Scientist: The target is a phage gp6-like head-tail connector protein from Lactobacillaceae.

Target sequence: MTVNPTELMDELHIDQSPTELTTVTNLINEATEIVNHSVSSTETQYQASSIYDLAIKTLATQLYYDRELSKGMSAGLLMMLDQLQGMVSGSDPDGT

Starting antibody Fv: VH: QVQLQESGPGLVAPSQSLSITCTVSGFSLINYVINWVRQPPGKGLEWLGMIFRDGQTFYNSALKSRLSISKDNSKSQVFLKMNSLHTDDTARYYCARAALFGIGYWGQGTTVTVSS VL: DIVLTQSPASLSASVGETVTITCRASGNVFREVAWYQQKQGKSPQLLVYYASNLEDGVPSRFSGSGSGTQYSLKINSLQPDDFGSYYCQHVGSEFTFGGGTKLEIK

Predicted complex (target, then binder):
């Protein structure tokens, strides 16, 4: 896990209770799976990018405040995912 | 060297359509998101919309009924079209490449004046 | 939709002073905020992203901070080259800009 749960909680002004720490940690893990699935590549070099950590933090934040993503992912998050997808081989969106 | 350059009509009559072409160099449109932003004379910045690598578009909700963004990856060109022009659509129009978060590389912009 | 209110609309300061520009959002924007500088007659330039991260090549005298609905750009030790307009932007569901702050150097 490259995103630190307590650092994210501090950034969001979430009280550091054991219950909230567990929740935020689980959401970071879930967001990581979603981001990795969105890129859908065996190449993992994109995970060293600062965009990768920002995308995970952004998605975990959205899930914290709207667990069902009732309005979908934000355009800003989608832009970060699109850029991560552009970092891997065979990423031509119109080709193969 | 990353460059973006806008080319537009200069002067357009009200009720007509605006078409602006953004020509890019130093990078490929298949790898980057392009944004459109405008700035009326003496006013602030207004985000218009963006186009993703795969052609998916997002628009300013107040303007989306009048806007269309498209691109031709092989020509390194992105296109902005705006219908039903008003005089308050007079502005400098920018195309810009996304950064990590936000809008990192900007063209010089092109001025469009909407007047009878 | 999120509305960003910048304050002050304009300010004057001397070289060497420290200034702070604020950006207040109509709802929580969860640190999805960027800051831009626009010098007279030039295109905007990104300064800060995700509320507090400095874009490469931006001098360290610039810093961003904030959370929730309140965000700030601080410029320490103003230089003559810092005059111009500054904009915050919500980089969320739409990429809304604040109204801008004009900084004049005395």
């Amino acid at each position: 896990m490259t995103v630190n749960p307590t650092e994210l909680m501090d950034e969001l002004h979430i009280d550091q209770s054991p219950t909230e720490l567990t929740t935020v940690t689980n959401l970071i893990n879930e967001a990581t799976e979603i981001v990795n699935h969105s890129v859908s590549s065996t190449e993992t070099q994109y995970q060293a990018s600062s965009i990768y950590d920002l995308a995970i933090k952004t998605l975990a934040t959205q899930l914290y405040y709207d667990r069902e993503l009732s309005k979908g992912m934000s355009a800003g998050l989608l832009m970060m995912l699109d850029q991560l997808q552009g970092m891997v081989s065979g990423s031509d969106p119109d080709g193969t | 060297q990353v460059q973006l350059q806008e080319s537009g009509p200069g002067l357009v009559a009200p009720s007509q359509s605006l078409s602006i072409t953004c020509t890019v160099s130093g990078f490929s449109l298949i790898n980057y998101v392009i944004n459109w932003v405008r700035q009326p004379p003496g006013k602030g910045l207004e985000w218009l919309g963006m186009i993703f690598r795969d052609g998916q578009t997002f628009y300013n909700s107040a303007l989306k009924s009048r806007l269309s963004i498209s691109k031709d990856n092989s020509k390194s060109q992105v296109f902005l079209k705006m219908n039903s022009l008003h005089t308050d659509d007079t502005a400098r129009y920018y195309c810009a490449r996304a950064a990590l978060f936000g809008i990192g590389y900007w063209g010089q912009g092109t001025t469009v004046t909407v007047s009878s | 939709d999120i509305v960003l209110t910048q304050s002050p609309a304009s300010l004057s300061a001397s070289v060497g002073e420290t200034v702070t520009i604020t950006c207040r959002a109509s709802g929580n924007v969860f640190r999805e905020v960027a800051w831009y500088q626009q010098k007279q007659g030039k295109s905007p330039q990104l300064l800060v992203y995700y509320a507090s991260n400095l874009e490469d090549g931006v001098p360290s005298r610039f810093s961003g901070s904030g959370s929730g609905t309140q965000y700030s750009l601080k410029i320490n030790s103003l230089q003559p080259d810092d005059f111009g307009s500054y904009y915050c932007q919500h980089v969320g569901s739409e990429f809304t800009f604040g109204g801008g702050t004009k900084l004049e150097i005395k």

Colleague: All structures and binding outcomes here are computed, not measured.

Scientist: Numbering each chain sequentially, the first step changes heavy valine 33 to histidine. What happens?

Colleague: The valine, in CDR-H1, packs against target Met79 and Asp82. Predicted binding is greatly reduced, and no reliable pose emerges. The ring is probably too bulky here.

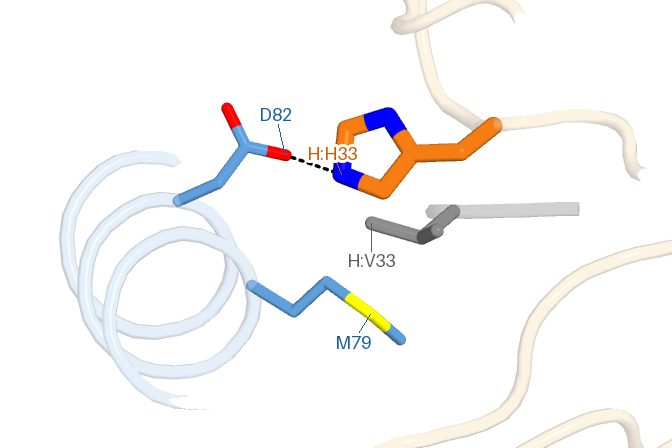
Heavy valine 33 to histidine near target Met79 and Asp82, with the old side chain gray, the new orange and target residues blue. In every panel, a dashed line is a polar contact in that particular model; the text goes by what most predictions agree on, which may be fewer bonds.

Scientist: What about heavy arginine 53 to tryptophan with light tyrosine 50 to arginine?

Colleague: The arginine, in CDR-H2, forms a salt bridge with target Asp82; the tyrosine, in CDR-L2, rests on target Leu54 and Lys57. The pair comes out far behind in the prediction, without a dependable pose. Placing positive charge beside that lysine may contribute.

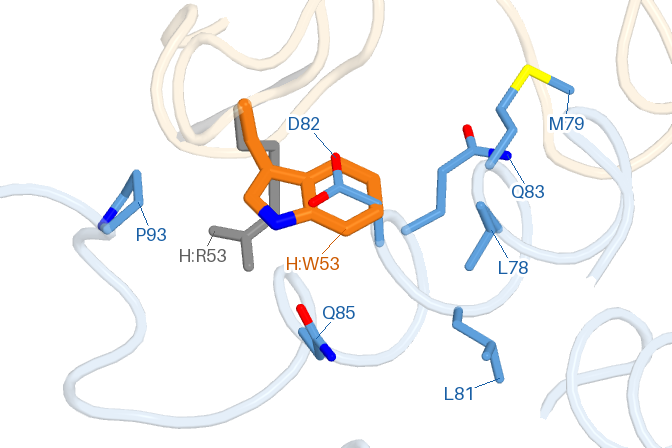
Heavy arginine 53 to tryptophan, overlaid on the earlier pose near target Asp82 and Gln85.

Scientist: And heavy phenylalanine 52 to tyrosine, plus light tyrosine 50 to lysine?

Colleague: The phenylalanine lies against target Leu78, Met79 and Asp82, the tyrosine against target Leu54 and Lys57. Predicted affinity is much lower, and the placement is uncertain. A buried hydroxyl or charge repulsion could be responsible.

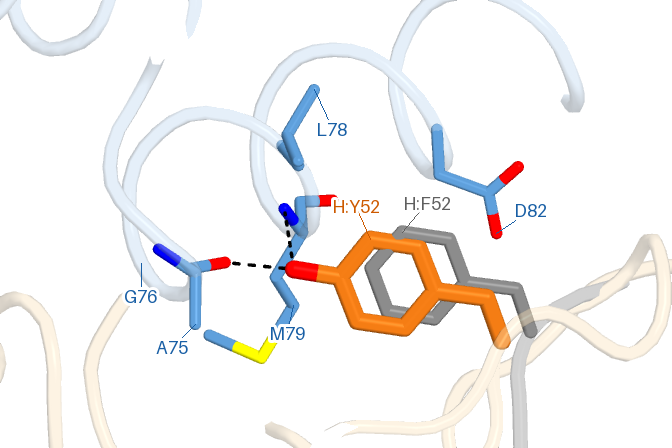
Heavy phenylalanine 52 to tyrosine beside target Leu78, Met79 and Asp82.

Scientist: Next, all on the heavy chain: tyrosine 32 to histidine, valine 33 to threonine, arginine 53 to threonine and aspartate 54 to asparagine?

Colleague: The tyrosine has no steady contact, the valine and arginine both meet target Asp82, and the aspartate sits near that like charge. Predicted binding is improved, making this the incumbent. Both threonines hydrogen-bond to target Asp82, and heavy Thr33 also bonds to target Gln83 while still packing on Met79. Heavy His32 and Asn54 only graze the target. New hydrogen bonds and less repulsion plausibly outweigh the lost salt bridge, though no single change can be credited.

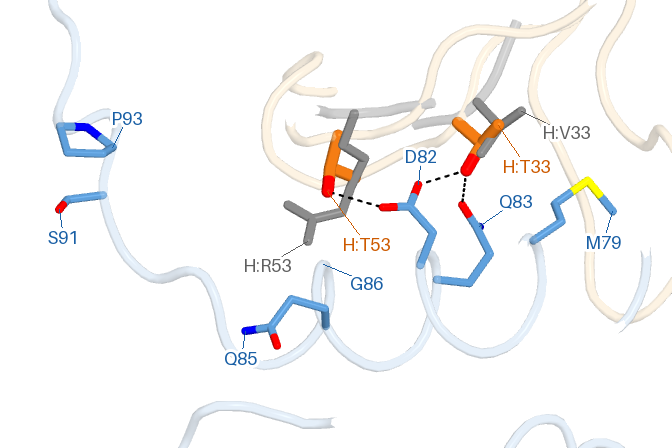
Heavy arginine 53 to threonine and valine 33 to threonine around target Met79, Asp82 and Gln83.

Scientist: How about heavy threonine 33 to arginine and heavy alanine 99 to threonine?

Colleague: Heavy Thr33 engages target Met79, Asp82 and Gln83, which the alanine, in CDR-H3, just brushes. This falls far behind the incumbent in the prediction, with no trustworthy pose. Like histidine, arginine may not fit at heavy 33.

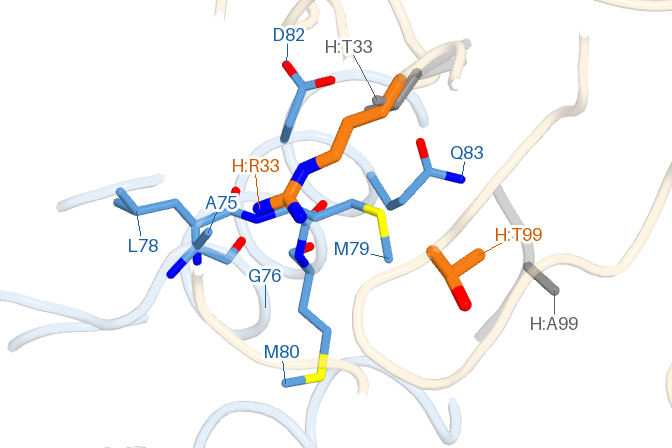
Heavy threonine 33 to arginine and alanine 99 to threonine, overlaid on the earlier pose near target Met79, Asp82 and Gln83.

Scientist: Light phenylalanine 30 to aspartate, with light tyrosine 50 to leucine?

Colleague: The phenylalanine, in CDR-L1, covers target Thr61 and Tyr65; the tyrosine covers target Leu54 and Lys57. Predicted binding is sharply reduced. The aspartate hardly reaches target Thr61, the leucine keeps only Leu54, and neighboring contacts with target Glu11 and His13 disappear. Both replacements may be too short.

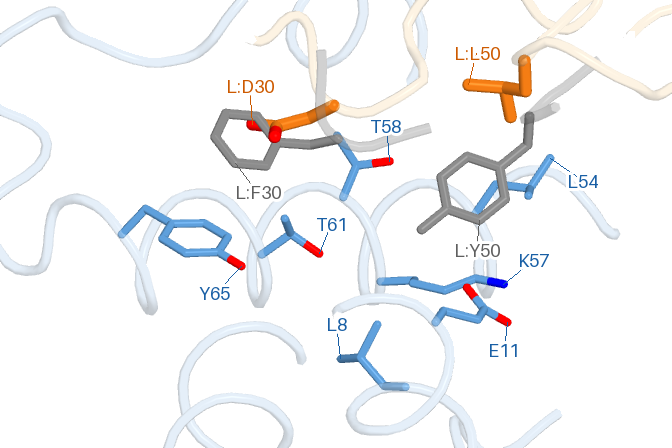
Light tyrosine 50 to leucine and phenylalanine 30 to aspartate near target Leu54, Lys57, Thr61 and Tyr65.

Scientist: What of heavy asparagine 31 to serine, phenylalanine 58 to leucine, alanine 99 to glutamate and isoleucine 103 to leucine?

Colleague: The asparagine bonds to the backbone of target Gly86 and Ser89, and the phenylalanine packs on target Leu78. The alanine skims target Gln83; the isoleucine has no lasting contact. Predicted affinity is far lower. Heavy Ser31 keeps only the Gly86 bond, heavy Leu58 meets target Ala75 instead, and heavy Met50 and Phe52 lose target Met79. Looser hydrophobic packing is one likely cost.

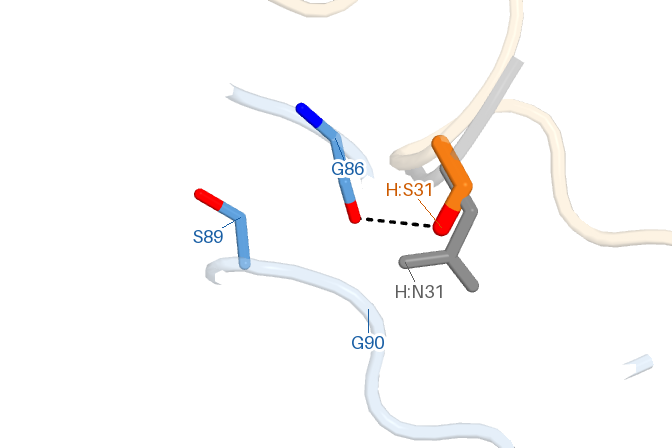
Heavy asparagine 31 to serine beside target Gly86 and Ser89.

Scientist: Suppose we change heavy leucine 100 to glutamate and light phenylalanine 30 to glutamate?

Colleague: The leucine touches target Ile51, the phenylalanine target Thr61 and Tyr65. This comes out ahead in the prediction and becomes the incumbent. Both glutamates preserve that packing, and heavy Glu100 adds a hydrogen bond to target Ser50. Glutamate's extra methylene may let it pack at light 30 where aspartate barely reaches.

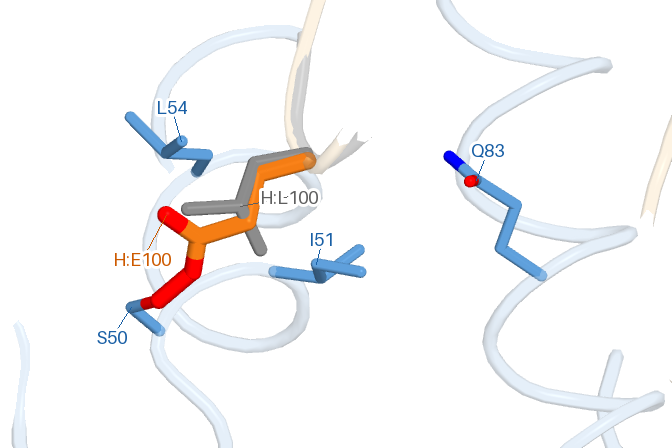
Heavy leucine 100 to glutamate near target Ser50 and Ile51.

Scientist: Then heavy threonine 53 to serine and heavy alanine 99 to glutamate?

Colleague: The threonine both packs on and bonds to target Asp82, while the alanine's backbone now bonds to target Gln83. Predicted binding is strongly reduced. Serine keeps the hydrogen bonds but loses the packing, and the Gln83 backbone bond passes to heavy Glu100. The missing methyl may matter, but it isn't tested alone.

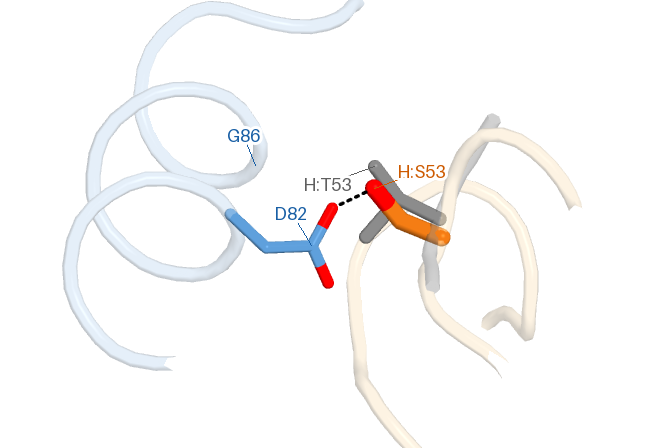
Heavy threonine 53 to serine beside target Asp82 and Gly86.

Scientist: And heavy phenylalanine 101 to leucine by itself?

Colleague: That CDR-H3 ring sits on target Met80. Predicted affinity is higher, so leucine is carried forward. It touches both target Gly76 and Met80. Light Val91 gains a backbone bond to target Gly76 and light Tyr50 a bond to target Glu11, although light Glu32 loses its bond to target Gln62. The smaller side chain seems to let the surrounding loops settle better.

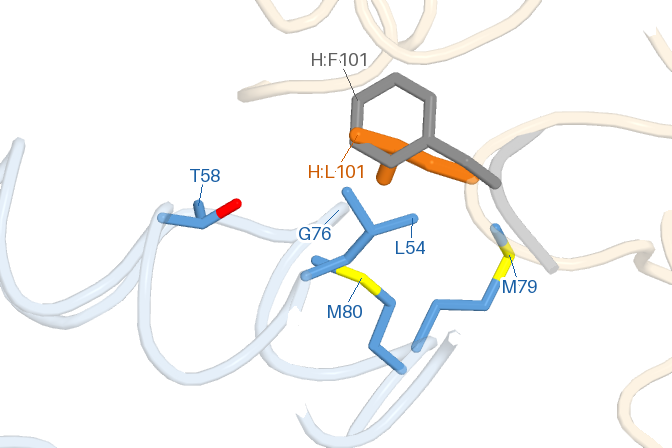
Heavy phenylalanine 101 to leucine near target Gly76 and Met80.

Scientist: What does light tyrosine 50 to proline do?

Colleague: The tyrosine bonds to target Glu11 and packs on Leu54 and Lys57. Proline lands far behind in the prediction. It retains only target Leu54, and heavy Leu101 slips off target Gly76 and Met80. Proline lacks the reach and hydroxyl, and may distort the loop.

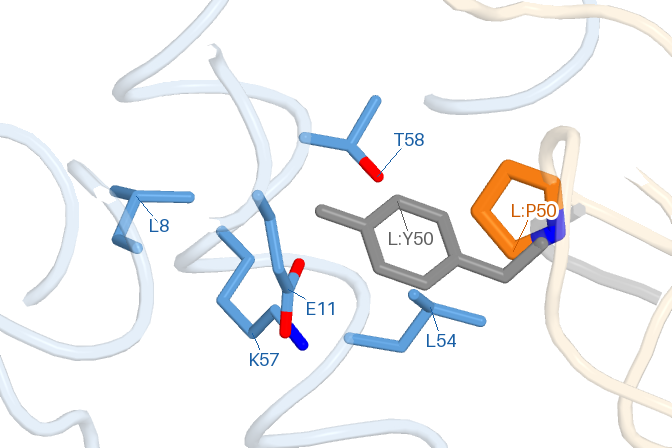
Light tyrosine 50 to proline near target Glu11, Leu54 and Lys57.

Scientist: Heavy asparagine 31 to tyrosine, together with light phenylalanine 95 to methionine?

Colleague: The asparagine bonds to the backbone of target Gly86 and Ser89; the phenylalanine, in CDR-L3, contacts target Ala75, Gly76 and Met79. Predicted binding is reduced. Heavy Tyr31 trades the bonds for packing, while light Met95 and Gly92 lose their hold on target Gly76. Either loss could explain it.

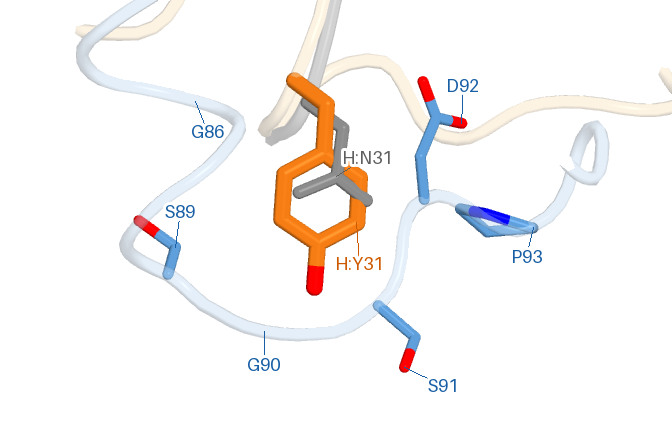
Heavy asparagine 31 to tyrosine beside target Gly86, Ser89 and Ser91.

Scientist: What about heavy threonine 33 to arginine with light glutamate 30 to threonine?

Colleague: The threonine meets target Met79 and Asp82, and the glutamate spans target Thr61, Gln62 and Tyr65. Predicted affinity is much lower, with no convincing pose. Crowding at heavy 33 is again the suspect.

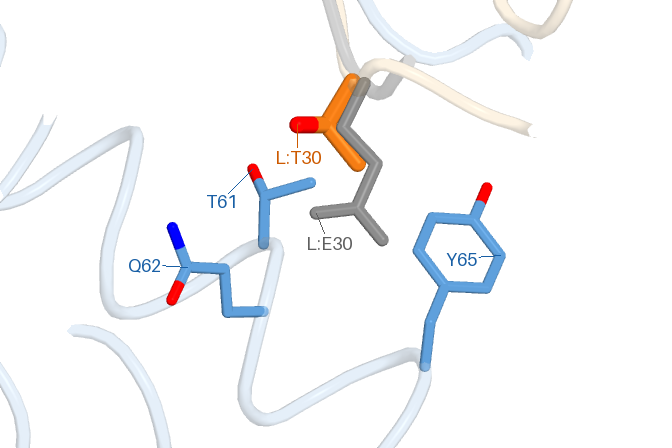
Light glutamate 30 to threonine, overlaid on the earlier pose near target Thr61, Gln62 and Tyr65.

Scientist: Now heavy asparagine 31 to leucine and alanine 98 to histidine, with light tyrosine 50 to aspartate and serine 93 to valine?

Colleague: Heavy Asn31 bonds to target Gly86 and Ser89, and heavy Ala98 packs on target Met79 and Gln83. Light Tyr50 holds target Glu11, Leu54 and Lys57, while light Ser93 grazes target Ala75. The set comes out far behind in the prediction. No pose is reliable enough to show why, though leucine cannot make asparagine's side-chain bonds.

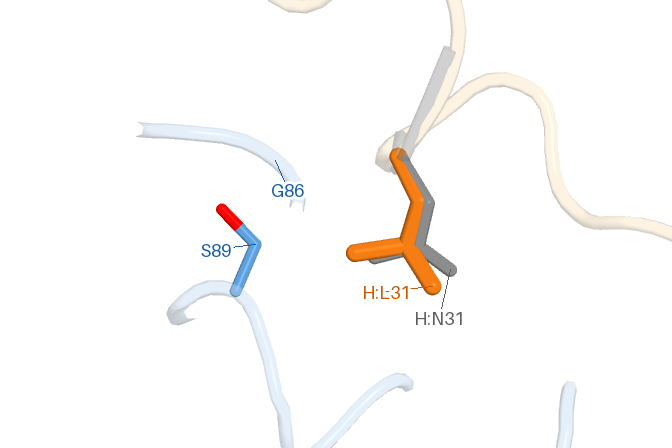
Heavy asparagine 31 to leucine, overlaid on the earlier pose near target Gly86 and Ser89.

Scientist: And heavy asparagine 31 to tyrosine, phenylalanine 58 to alanine and alanine 99 to asparagine, plus light glutamate 30 to isoleucine?

Colleague: In that order, the old residues contact target Gly86 and Ser89; Leu78; Gln83; and Thr61, Gln62 and Tyr65. Predicted binding is greatly reduced. Light Ile30 keeps its contacts and heavy Tyr31 bonds to target Gly90, but heavy Ala58 loses its contact and heavy Asn99 scarcely meets Gln83. Uncovering target Leu78 probably contributes.

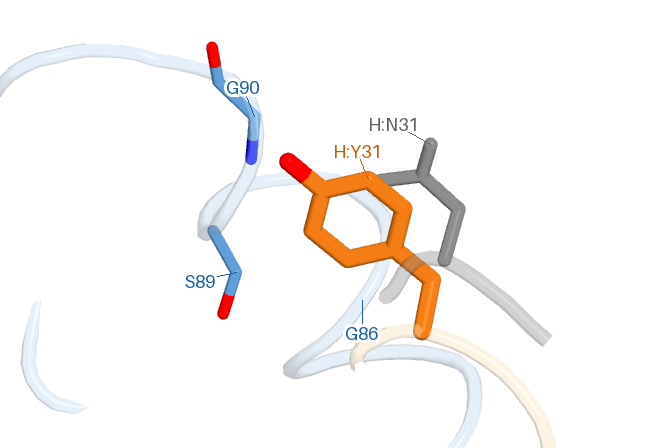
Heavy asparagine 31 to tyrosine near target Gly86, Ser89 and Gly90.

Scientist: Light glutamate 30 to histidine and light tyrosine 50 to phenylalanine?

Colleague: The glutamate lies along target Thr61, Gln62 and Tyr65; the tyrosine engages target Glu11, Leu54 and Lys57. Predicted affinity is lower. Histidine keeps only target Tyr65, and phenylalanine packs as before but cannot bond to Glu11. The hydroxyl may help, though the histidine could equally be the cause.

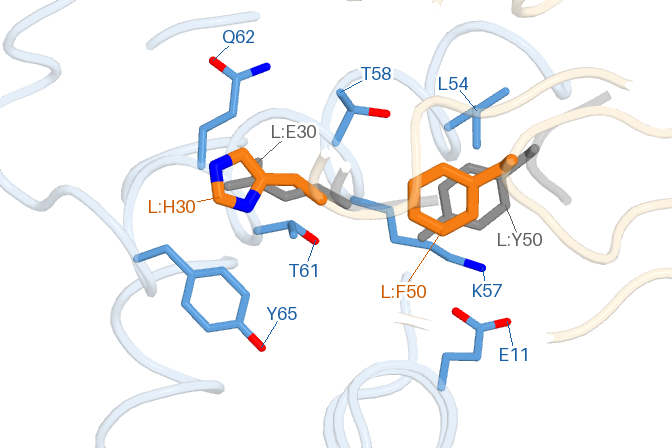
Light tyrosine 50 to phenylalanine and glutamate 30 to histidine near target Glu11, Lys57 and Tyr65.

Scientist: How do heavy alanine 99 to glutamate and light valine 91 to leucine fare?

Colleague: Both old residues bond through their backbones, the alanine to target Gln83 and the valine to target Gly76. The pair comes out ahead in the prediction and is the new incumbent. Light Leu91 keeps its bond, heavy Glu99 only brushes Gln83, and light Glu32 regains its bond to target Gln62. These contacts don't clearly explain the gain. Heavy Glu99 also appears in two losing variants, so its effect may depend on its partners.

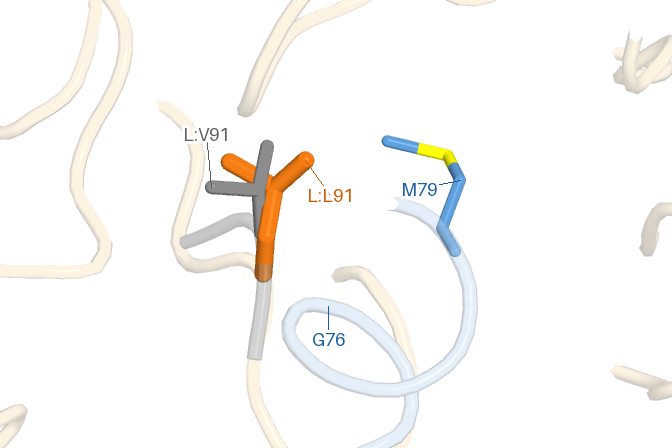
Light valine 91 to leucine beside target Gly76 and Met79.

Scientist: What about light glutamate 32 to asparagine and light tyrosine 50 to leucine?

Colleague: The glutamate packs on target Thr58 and bonds to Gln62 and Ser74; the tyrosine holds target Glu11, Leu54 and Lys57. Predicted binding is sharply reduced. The pose shifts, both new residues barely reach the target, and heavy Thr33 loses target Met79. The old pair probably helps position the whole antibody.

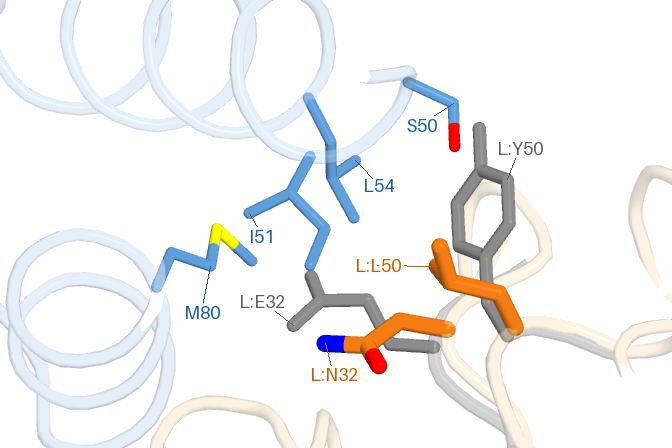
Light tyrosine 50 to leucine and glutamate 32 to asparagine, with the old binder overlaid on the new pose near target Ile51, Leu54 and Met80.

Scientist: Which design is best overall?

Colleague: The incumbent carrying heavy His32, Thr33, Thr53, Asn54, Glu99, Glu100 and Leu101, with light Glu30 and Leu91. It is far ahead of the start in the prediction, and its modelled interface is confident.

Final sequence: VH: QVQLQESGPGLVAPSQSLSITCTVSGFSLINHTINWVRQPPGKGLEWLGMIFTNGQTFYNSALKSRLSISKDNSKSQVFLKMNSLHTDDTARYYCARAEELGIGYWGQGTTVTVSS VL: DIVLTQSPASLSASVGETVTITCRASGNVEREVAWYQQKQGKSPQLLVYYASNLEDGVPSRFSGSGSGTQYSLKINSLQPDDFGSYYCQHLGSEFTFGGGTKLEIK

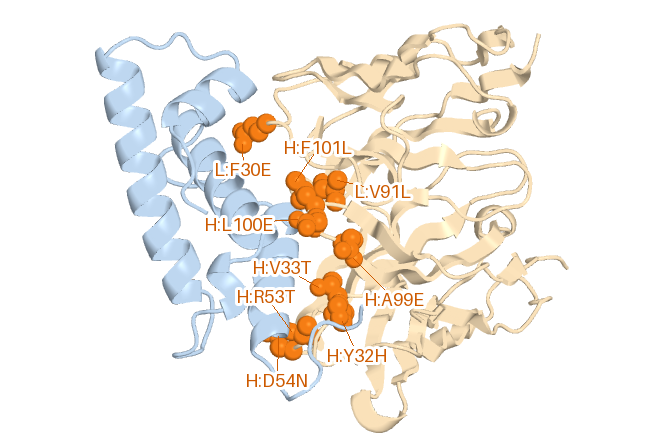
The final complex, with the target pale blue, the binder pale orange and side chains that differ from the start as orange spheres.

Scientist: So what does this target want from a binder?

Colleague: The predictions favor hydrophobic cover over the target helix from Ala75 to Met80, supplied by heavy Met50, Phe52, Phe58 and Leu101 and light Phe95, with backbone bonds from light Leu91 and Gly92. Beside it, they favor compact hydrogen-bonding threonines at heavy 33 and 53 for target Asp82, and heavy Asn31 for the backbone of target Gly86 and Ser89.

Farther out, they favor side chains that both pack and reach polar groups: heavy Glu100 at target Ser50 and Ile51, light Glu30 and Glu32 around target Gln62, and light Tyr50 across target Glu11, Leu54 and Lys57.

They disfavor bulk at heavy 33, replacing light Tyr50, and shortening heavy Thr53, heavy Phe58 or light Glu32. Only histidine at heavy 33 and proline at light 50 are isolated as harmful, so the other warnings are less certain.